Single changes in an antibody Fv modelled against a Chitinophaga response regulator

The binder covers a surface made of an acidic helix with exposed leucines, the loop that follows it, and a neighbouring strand. The target is a response regulator from Chitinophaga, or possibly one domain of it, and the binder is an antibody Fv with heavy (HC) and light (LC) chains. All structures here are computed, so every effect on binding is a prediction and not a measurement.

Target sequence: MVKQIMIIDDDRDELEIFLEALEGVPAPYACTYAQSPEEAMIMLGDLQPDYIFIDFNMPRTNGLECLKAIKKLEQLRDTPLIIYSNSINDATRRDAYSAGAASCIVKPPTIEILTSMLKNILD

Starting design: VH: EVQLVESGGGLVRPGRSLRLSCTVSGFDFSNKAMSWVRQAPGKGLEWISFINNKAFGGTKEYAASVKGRFTISRDDSKNIAYLQMNSLKTEDTAVYYCTRTREYYSGYNSNYTLGVWGQGTTVTVSS VL: DIQMTQSPSSLSASVGDRVTITCRTSQDTYSNIAWYQQKPGKAPKLLIFDTRILKTGVPSRFSGSGSGTVFTLTISSLQPEDFAAYYCQQSYGNPLTFGQGTRLEIK

Predicted starting complex, target first:
Amino acid sequence: MVKQIMIIDDDRDELEIFLEALEGVPAPYACTYAQSPEEAMIMLGDLQPDYIFIDFNMPRTNGLECLKAIKKLEQLRDTPLIIYSNSINDATRRDAYSAGAASCIVKPPTIEILTSMLKNILD
Amino acid sequence: EVQLVESGGGLVRPGRSLRLSCTVSGFDFSNKAMSWVRQAPGKGLEWISFINNKAFGGTKEYAASVKGRFTISRDDSKNIAYLQMNSLKTEDTAVYYCTRTREYYSGYNSNYTLGVWGQGTTVTVSS
Amino acid sequence: DIQMTQSPSSLSASVGDRVTITCRTSQDTYSNIAWYQQKPGKAPKLLIFDTRILKTGVPSRFSGSGSGTVFTLTISSLQPEDFAAYYCQQSYGNPLTFGQGTRLEIK
């Protein structure tokens, strides 16, 4: 069974890092990249990902706002939403969990560590 | 330590057959797609075949130049991809590479890239 | 099939030069363009995908750009190890197709 993963991040270089880490996960995944919360919301009218990774620091609509908007979509009520950011302070982490995030992770320094995190999250 | 190692190349006469193998190590082969790409002497690259993983139905694709003569297959328990080449022609003379094919979607558009390559095996078809 | 035409077919350059290679497609590929480097006797190596995204481990002197039917690979300061053949590739249409290649030679 193929798991559908969406990543929402305005930095296209982050896509390569994420894809390379996913290649180390020992399960079949399909990955969809949305370059903005706005693009993601349009696509989520047609798609039901199994996991959604949301970068926190994005222009115009930050990751917490994006997460809250996605949580309002009834068809994605049970979909794990993961905040995935270069940095996240305690207040932001608390707000994300209160809004319904399944996890908050800080982007790790190596692809090997990211692969290990993804194995645990996507399991 | 991801590795793809092609074998089975050689010199054959036109009309004969060869089977190429691509032995895979360093990653979970069973959930990856694979392609074969060839390069005739002094020429550019030609994609010739693709096989998806089992979760995507093991679907196969062929370039028109080889369709009906070549068959791609895989044995996930042995970590080997195969290319059966029948009815070989002199224009099939090339270095044959196996590659790991990565697919992702950027928006609604699929992207296929060939991120990992073997060293290639040489097939020479001549009288 | 989607035709991929590279220019120039070959060029000579010196270490430190800025080099640009162009790839023209016969139809819109929606920016599904990758670039590969191939050194003599070696397999191709993926440099760039989705027009401009650098593969991990590729030096930042490589960059890609373009839209519509015209795409470029740029090497900002040529190094001795960059003398190779370069290929563009599209993956929007079936079959996947490559440009004919550009050979970059030391002057």

Residues are numbered sequentially along each chain, with no antibody scheme applied. Binder residues are marked HC or LC, and unmarked residues belong to the target. In the starting model, CDR-H3 and the region around CDR-L2 meet the helix spanning R12 to E23. CDR-H1 and CDR-H2 reach the V25 to P28 loop, and the CDR-H3 backbone pairs with the strand at C31 and Y33. Each mutant is compared with the parent sequence, meaning the best design up to that point.

The predicted binding verdict for HC G107→L, in CDR-H3, is an improvement. The glycine makes a backbone hydrogen bond with Y33, whereas the leucine packs against E39, I42 and M43 on a second helix. HC Y104 gains contact with C31, and HC Y108 loses its packing on M43 and its hydrogen bond to D46. Covering the nonpolar I42 and M43 with an aliphatic side chain probably outweighs the lost bonds. This mutant becomes the parent sequence.

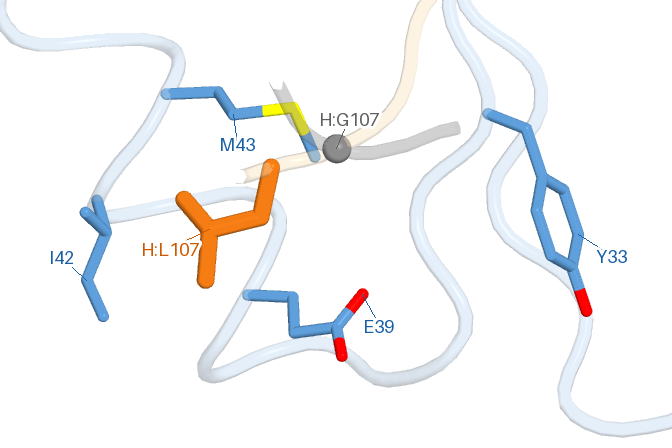
HC G107→L beside Y33, E39, I42 and M43, with the old side chain in gray, the new one in orange and target residues in blue. Only one of the repeated predictions is pictured each time, with dashes for its possible hydrogen bonds; the discussion ignores those that don't recur across predictions.

Against the parent sequence, HC A55→V in CDR-H2 is predicted to give a poorer binder. The alanine rests on P28, and the valine keeps that contact while also reaching V2. Added nonpolar contact would usually help, so the contacts do not explain the loss, although a branched side chain may fit this spot less comfortably. The alanine stays.

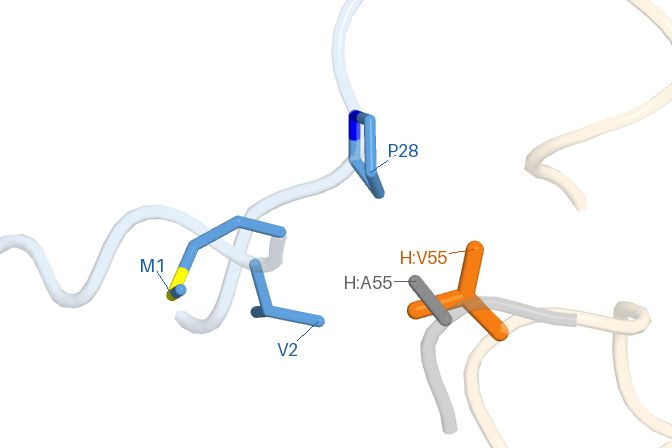
HC A55→V with target residues M1, V2 and P28.

If HC T113→V is applied, binding is expected to go up. Neither side chain at this CDR-H3 position makes lasting contact with the target. Elsewhere, the backbone of LC D50 gains a hydrogen bond to R12, and HC R102 stops packing on E23. Valine has the shape of threonine with a methyl in place of the hydroxyl, so it may act indirectly, through how the loop settles. The change is carried forward.

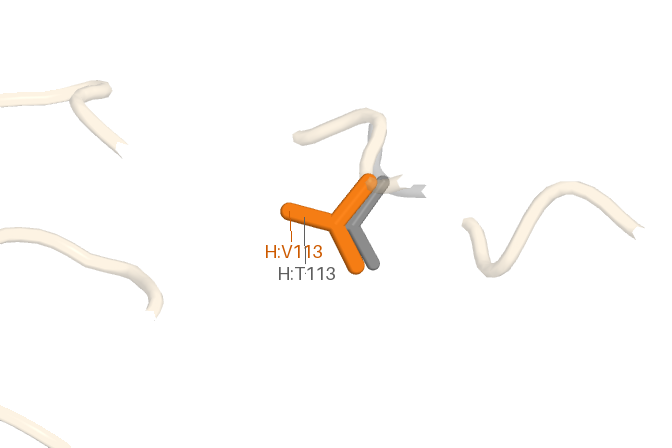
HC T113→V, with no target residue near enough to be drawn.

Should HC Y112→R be adopted, the models have the target held more tightly. This neighbouring CDR-H3 position also stays off the target before and after, and contacts offer no explanation. An extra positive charge could suit the acidic surface at a distance, or the loop could be affected, but both ideas are conjecture. The arginine joins the parent sequence.

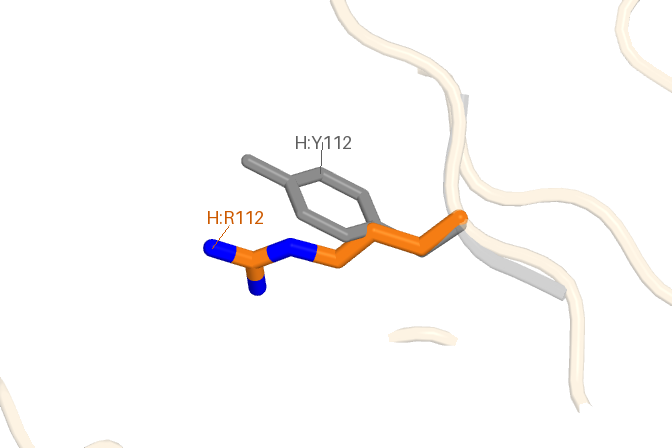
HC Y112→R, which lies too far from the target for any of its residues to appear.

For HC S106→R, also in CDR-H3, the computed verdict is steady binding. The serine only grazes Y33 and M43. The arginine packs on Y33, hydrogen bonds to its backbone and to Q35, and forms a salt bridge with E39, but it also comes near the positive R12. That repulsion, together with the cost of ordering and desolvating a long charged side chain, may cancel the new bonds. The serine is retained.

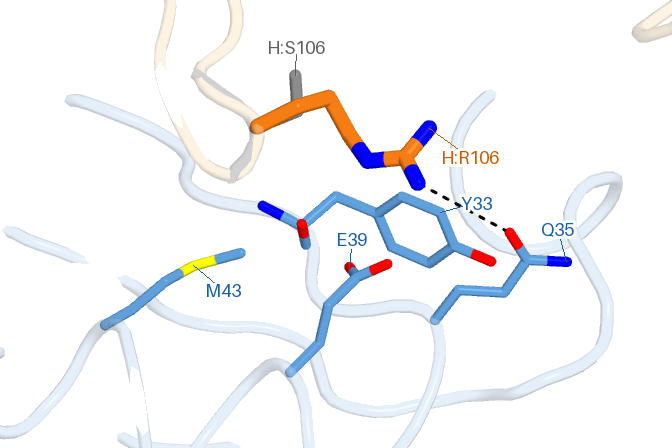
HC S106→R with Y33, Q35, E39 and M43 of the target.

LC T56→Q in CDR-L2 is predicted to leave the binder about as good as the parent sequence. The threonine hydrogen bonds to E16 through both backbone and side chain. The glutamine keeps the backbone bond and replaces the other with packing on E16, E20 and I111, apparently an even trade. The change is not kept.

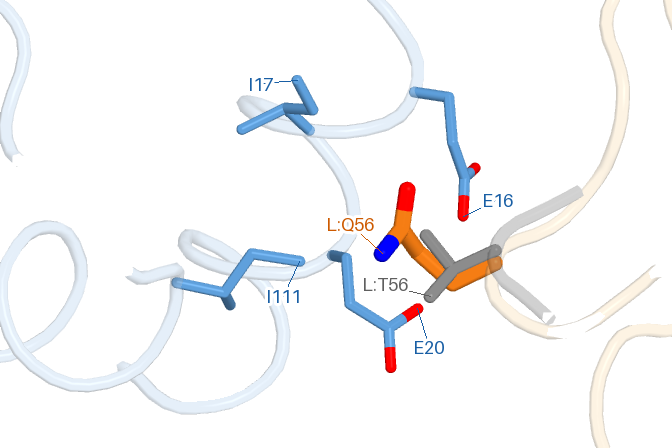
LC T56→Q among target residues E16, I17, E20 and I111.

With HC Y105→K applied in CDR-H3, modelled binding stays flat. Both residues pair through the backbone with C31 and Y33 and pack on T32, and in the mutant HC Y104 also touches C31. The position seems to work mainly through its main chain, which a lysine supplies equally well. The parent sequence keeps its tyrosine.

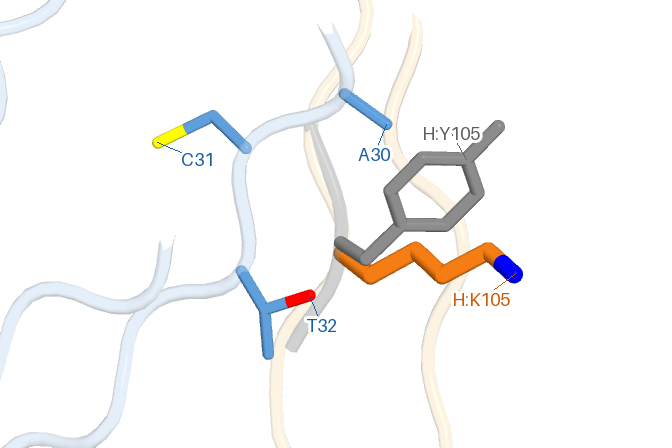
HC Y105→K alongside A30, C31 and T32 of the target strand.

Should LC L54→I be adopted in CDR-L2, the target is expected to be held about equally tightly. Either isomer merely brushes E16, so moving the branch point alters little that the target meets. The leucine remains.

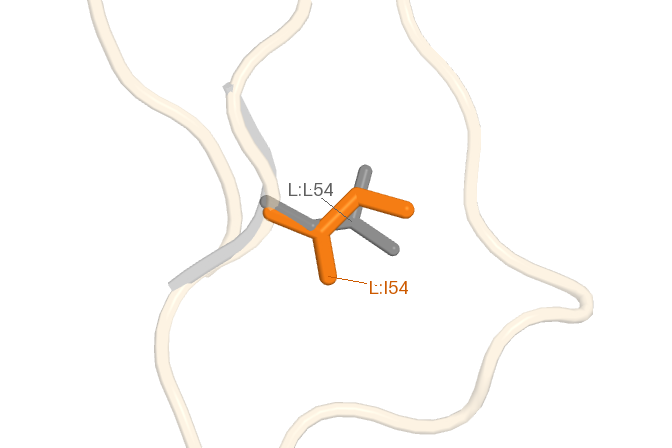
LC L54→I, with no target residue within drawing range.

The predicted verdict on LC R52→H, in CDR-L2, is little change in binding. The arginine packs on R12 despite their like charges, and the histidine keeps the packing while adding a hydrogen bond to R12. Relieving the repulsion looks attractive on paper, but it may be mild to begin with, perhaps because solvent screens it. The parent sequence is unchanged.

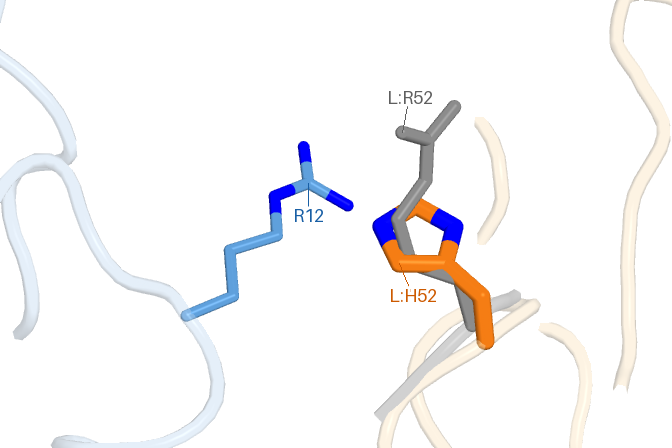
LC R52→H next to the target's R12.

Compared with the parent sequence, HC D28→I in CDR-H1 is predicted to give an equivalent binder. Both side chains pack on P26, while in the mutant HC N31 loses its packing on A27 and P28. Any benefit of a more hydrophobic partner for the proline may be offset by that loss. The aspartate stays.

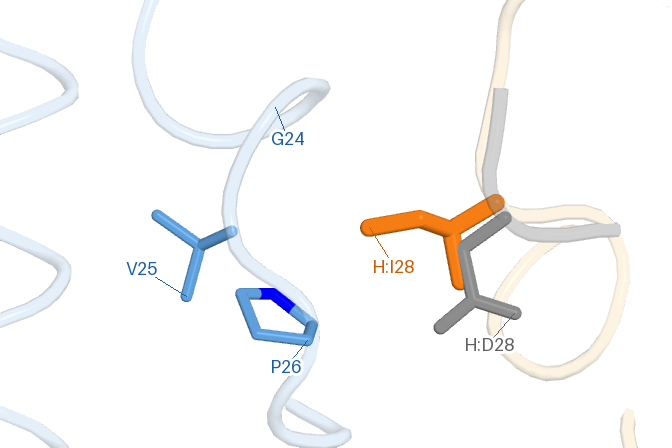
HC D28→I near G24, V25 and P26 of the target.

If LC I53→Q is applied in CDR-L2, predicted binding goes down sharply. The isoleucine packs on R12 and L15. The glutamine still meets R12 and hydrogen bonds to the backbone of D13, but it no longer packs on L15. LC R52 also loses its packing on R12, while HC Y104 gains contact with C31. A polar amide probably cannot replace nonpolar cover over this part of the helix, even with a new hydrogen bond. The mutant is discarded.

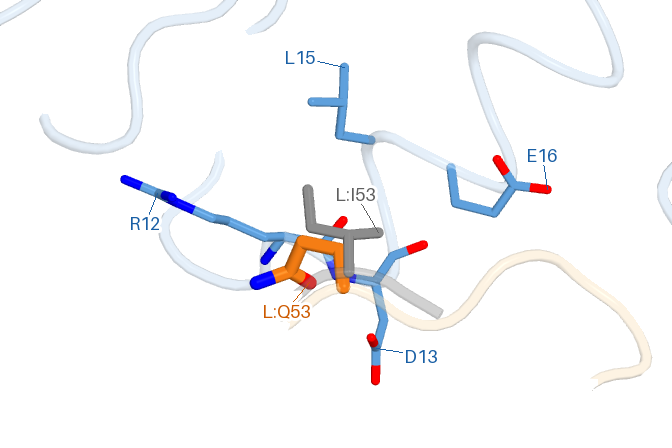
LC I53→Q with R12, D13, L15 and E16 of the target helix.

Should HC K32→R be adopted in CDR-H1, the computed hold on the target stays much the same. The lysine packs on E23 and hydrogen bonds to its backbone. The arginine bonds to the backbones of L22, E23, V25 and A27, packs on E23 and Y29, and forms a salt bridge with E23, while HC D28 gains a bond to the A27 backbone. However, HC N31 loses its bonds to V25 and A27, and HC R102 loses its salt bridge with E23. The arginine seems largely to take over partners that its neighbours already served. The lysine is kept.

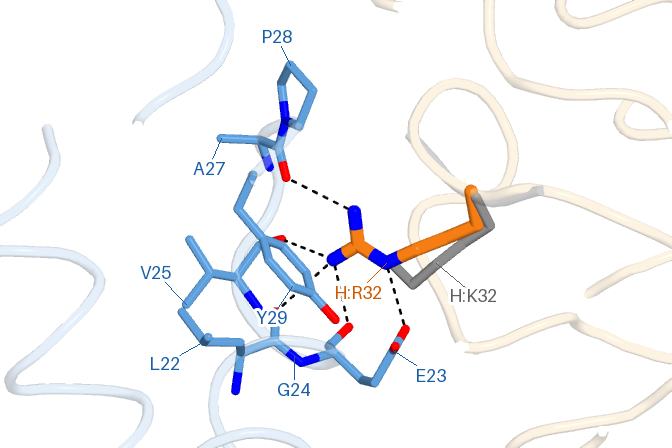
HC K32→R beside the target segment from L22 to Y29.

For LC F49→I, in the framework just before CDR-L2, the predicted verdict is much worse binding. The phenylalanine packs on E16 and L19, whereas the isoleucine scarcely reaches E16. HC R102 loses its salt bridges with E20 and E23, and HC Y105 loses contact with T32. New packing of HC A55 on V2, HC R102 on E23 and HC Y104 on Y33 evidently does not compensate. Hydrophobicity alone appears insufficient without the reach and flat face of the ring. The phenylalanine stays.

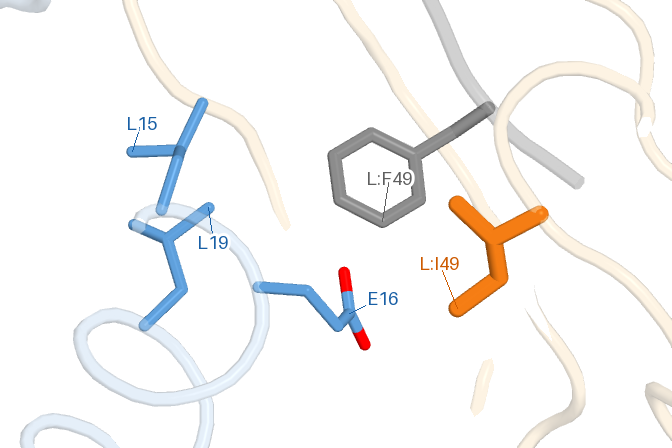
LC F49→I facing L15, E16 and L19 of the target.

Against the parent sequence, LC F49→R is predicted to make a far poorer binder. The model finds no reliable placement for this mutant, so no contacts can be assigned to the arginine. A positive charge might seem suited to E16, but the result, like that for isoleucine, suggests that the ring lying on E16 and L19 helps seat the binder. The change is dropped.

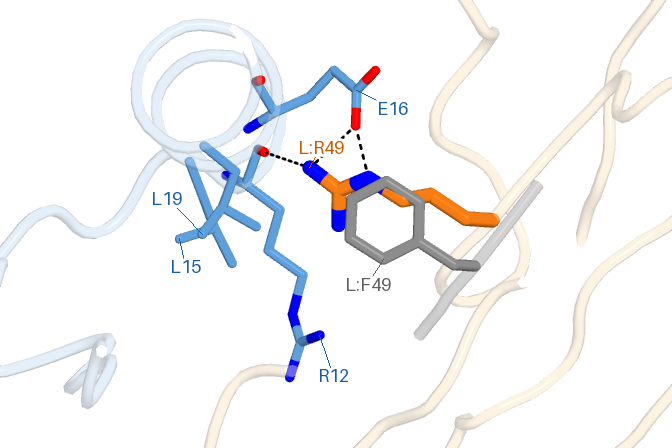
LC F49→R with target residues R12, L15, E16 and L19.

If HC Y105→W is applied, binding is expected to stay level. The tryptophan preserves the backbone pairing with C31 and Y33 and packs on A30 instead of T32, and HC Y104 again picks up C31. Tyrosine, lysine and tryptophan thus fare alike, consistent with a role carried by the backbone. The tyrosine is retained.

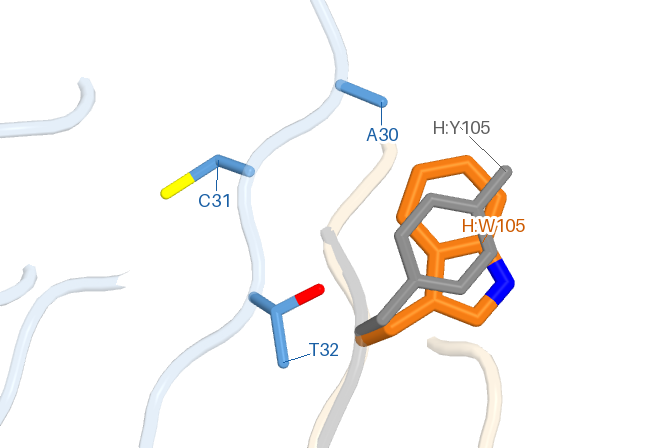
HC Y105→W against A30, C31 and T32 of the target.

The best design overall carries HC G107→L, HC Y112→R and HC T113→V, all in CDR-H3. It is predicted to bind far better than the starting design, and its interface is modelled with confidence.

Final design: VH: EVQLVESGGGLVRPGRSLRLSCTVSGFDFSNKAMSWVRQAPGKGLEWISFINNKAFGGTKEYAASVKGRFTISRDDSKNIAYLQMNSLKTEDTAVYYCTRTREYYSLYNSNRVLGVWGQGTTVTVSS VL: DIQMTQSPSSLSASVGDRVTITCRTSQDTYSNIAWYQQKPGKAPKLLIFDTRILKTGVPSRFSGSGSGTVFTLTISSLQPEDFAAYYCQQSYGNPLTFGQGTRLEIK

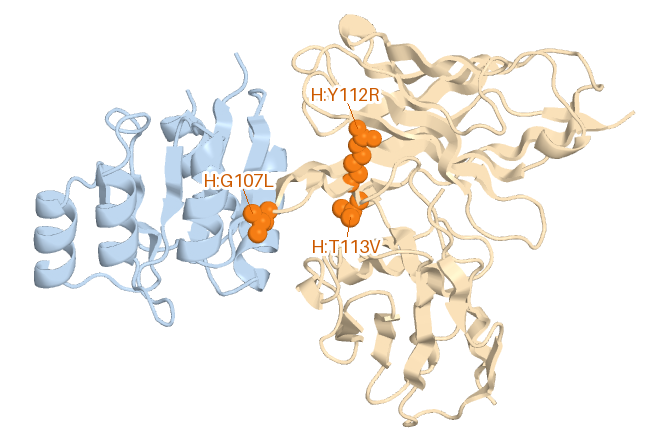
The whole final complex, with the target in pale blue, the binder in pale orange and the side chains that differ from the start as orange spheres.

For this target, the predictions favor nonpolar cover on the helices: an aromatic ring at LC 49 over E16 and L19, an aliphatic side chain at LC 53 over R12 and L15, and leucine at HC 107 against I42 and M43. Around these, HC R100, HC R102 and LC K55 form salt bridges with the acidic row of E16, E20 and E23, and HC Y104 packs on L15 and L19, although none of these binder positions is varied here. The strand calls for backbone pairing at HC 105 and tolerates quite different side chains. Alanine is preferred to valine at HC 55 beside P28, and arginine at HC 112 and valine at HC 113 are favored without direct contact. The models argue most strongly against removing the LC 49 ring or placing a polar amide at LC 53, and they give little reason to add polar bonds that approach a like charge or displace existing ones.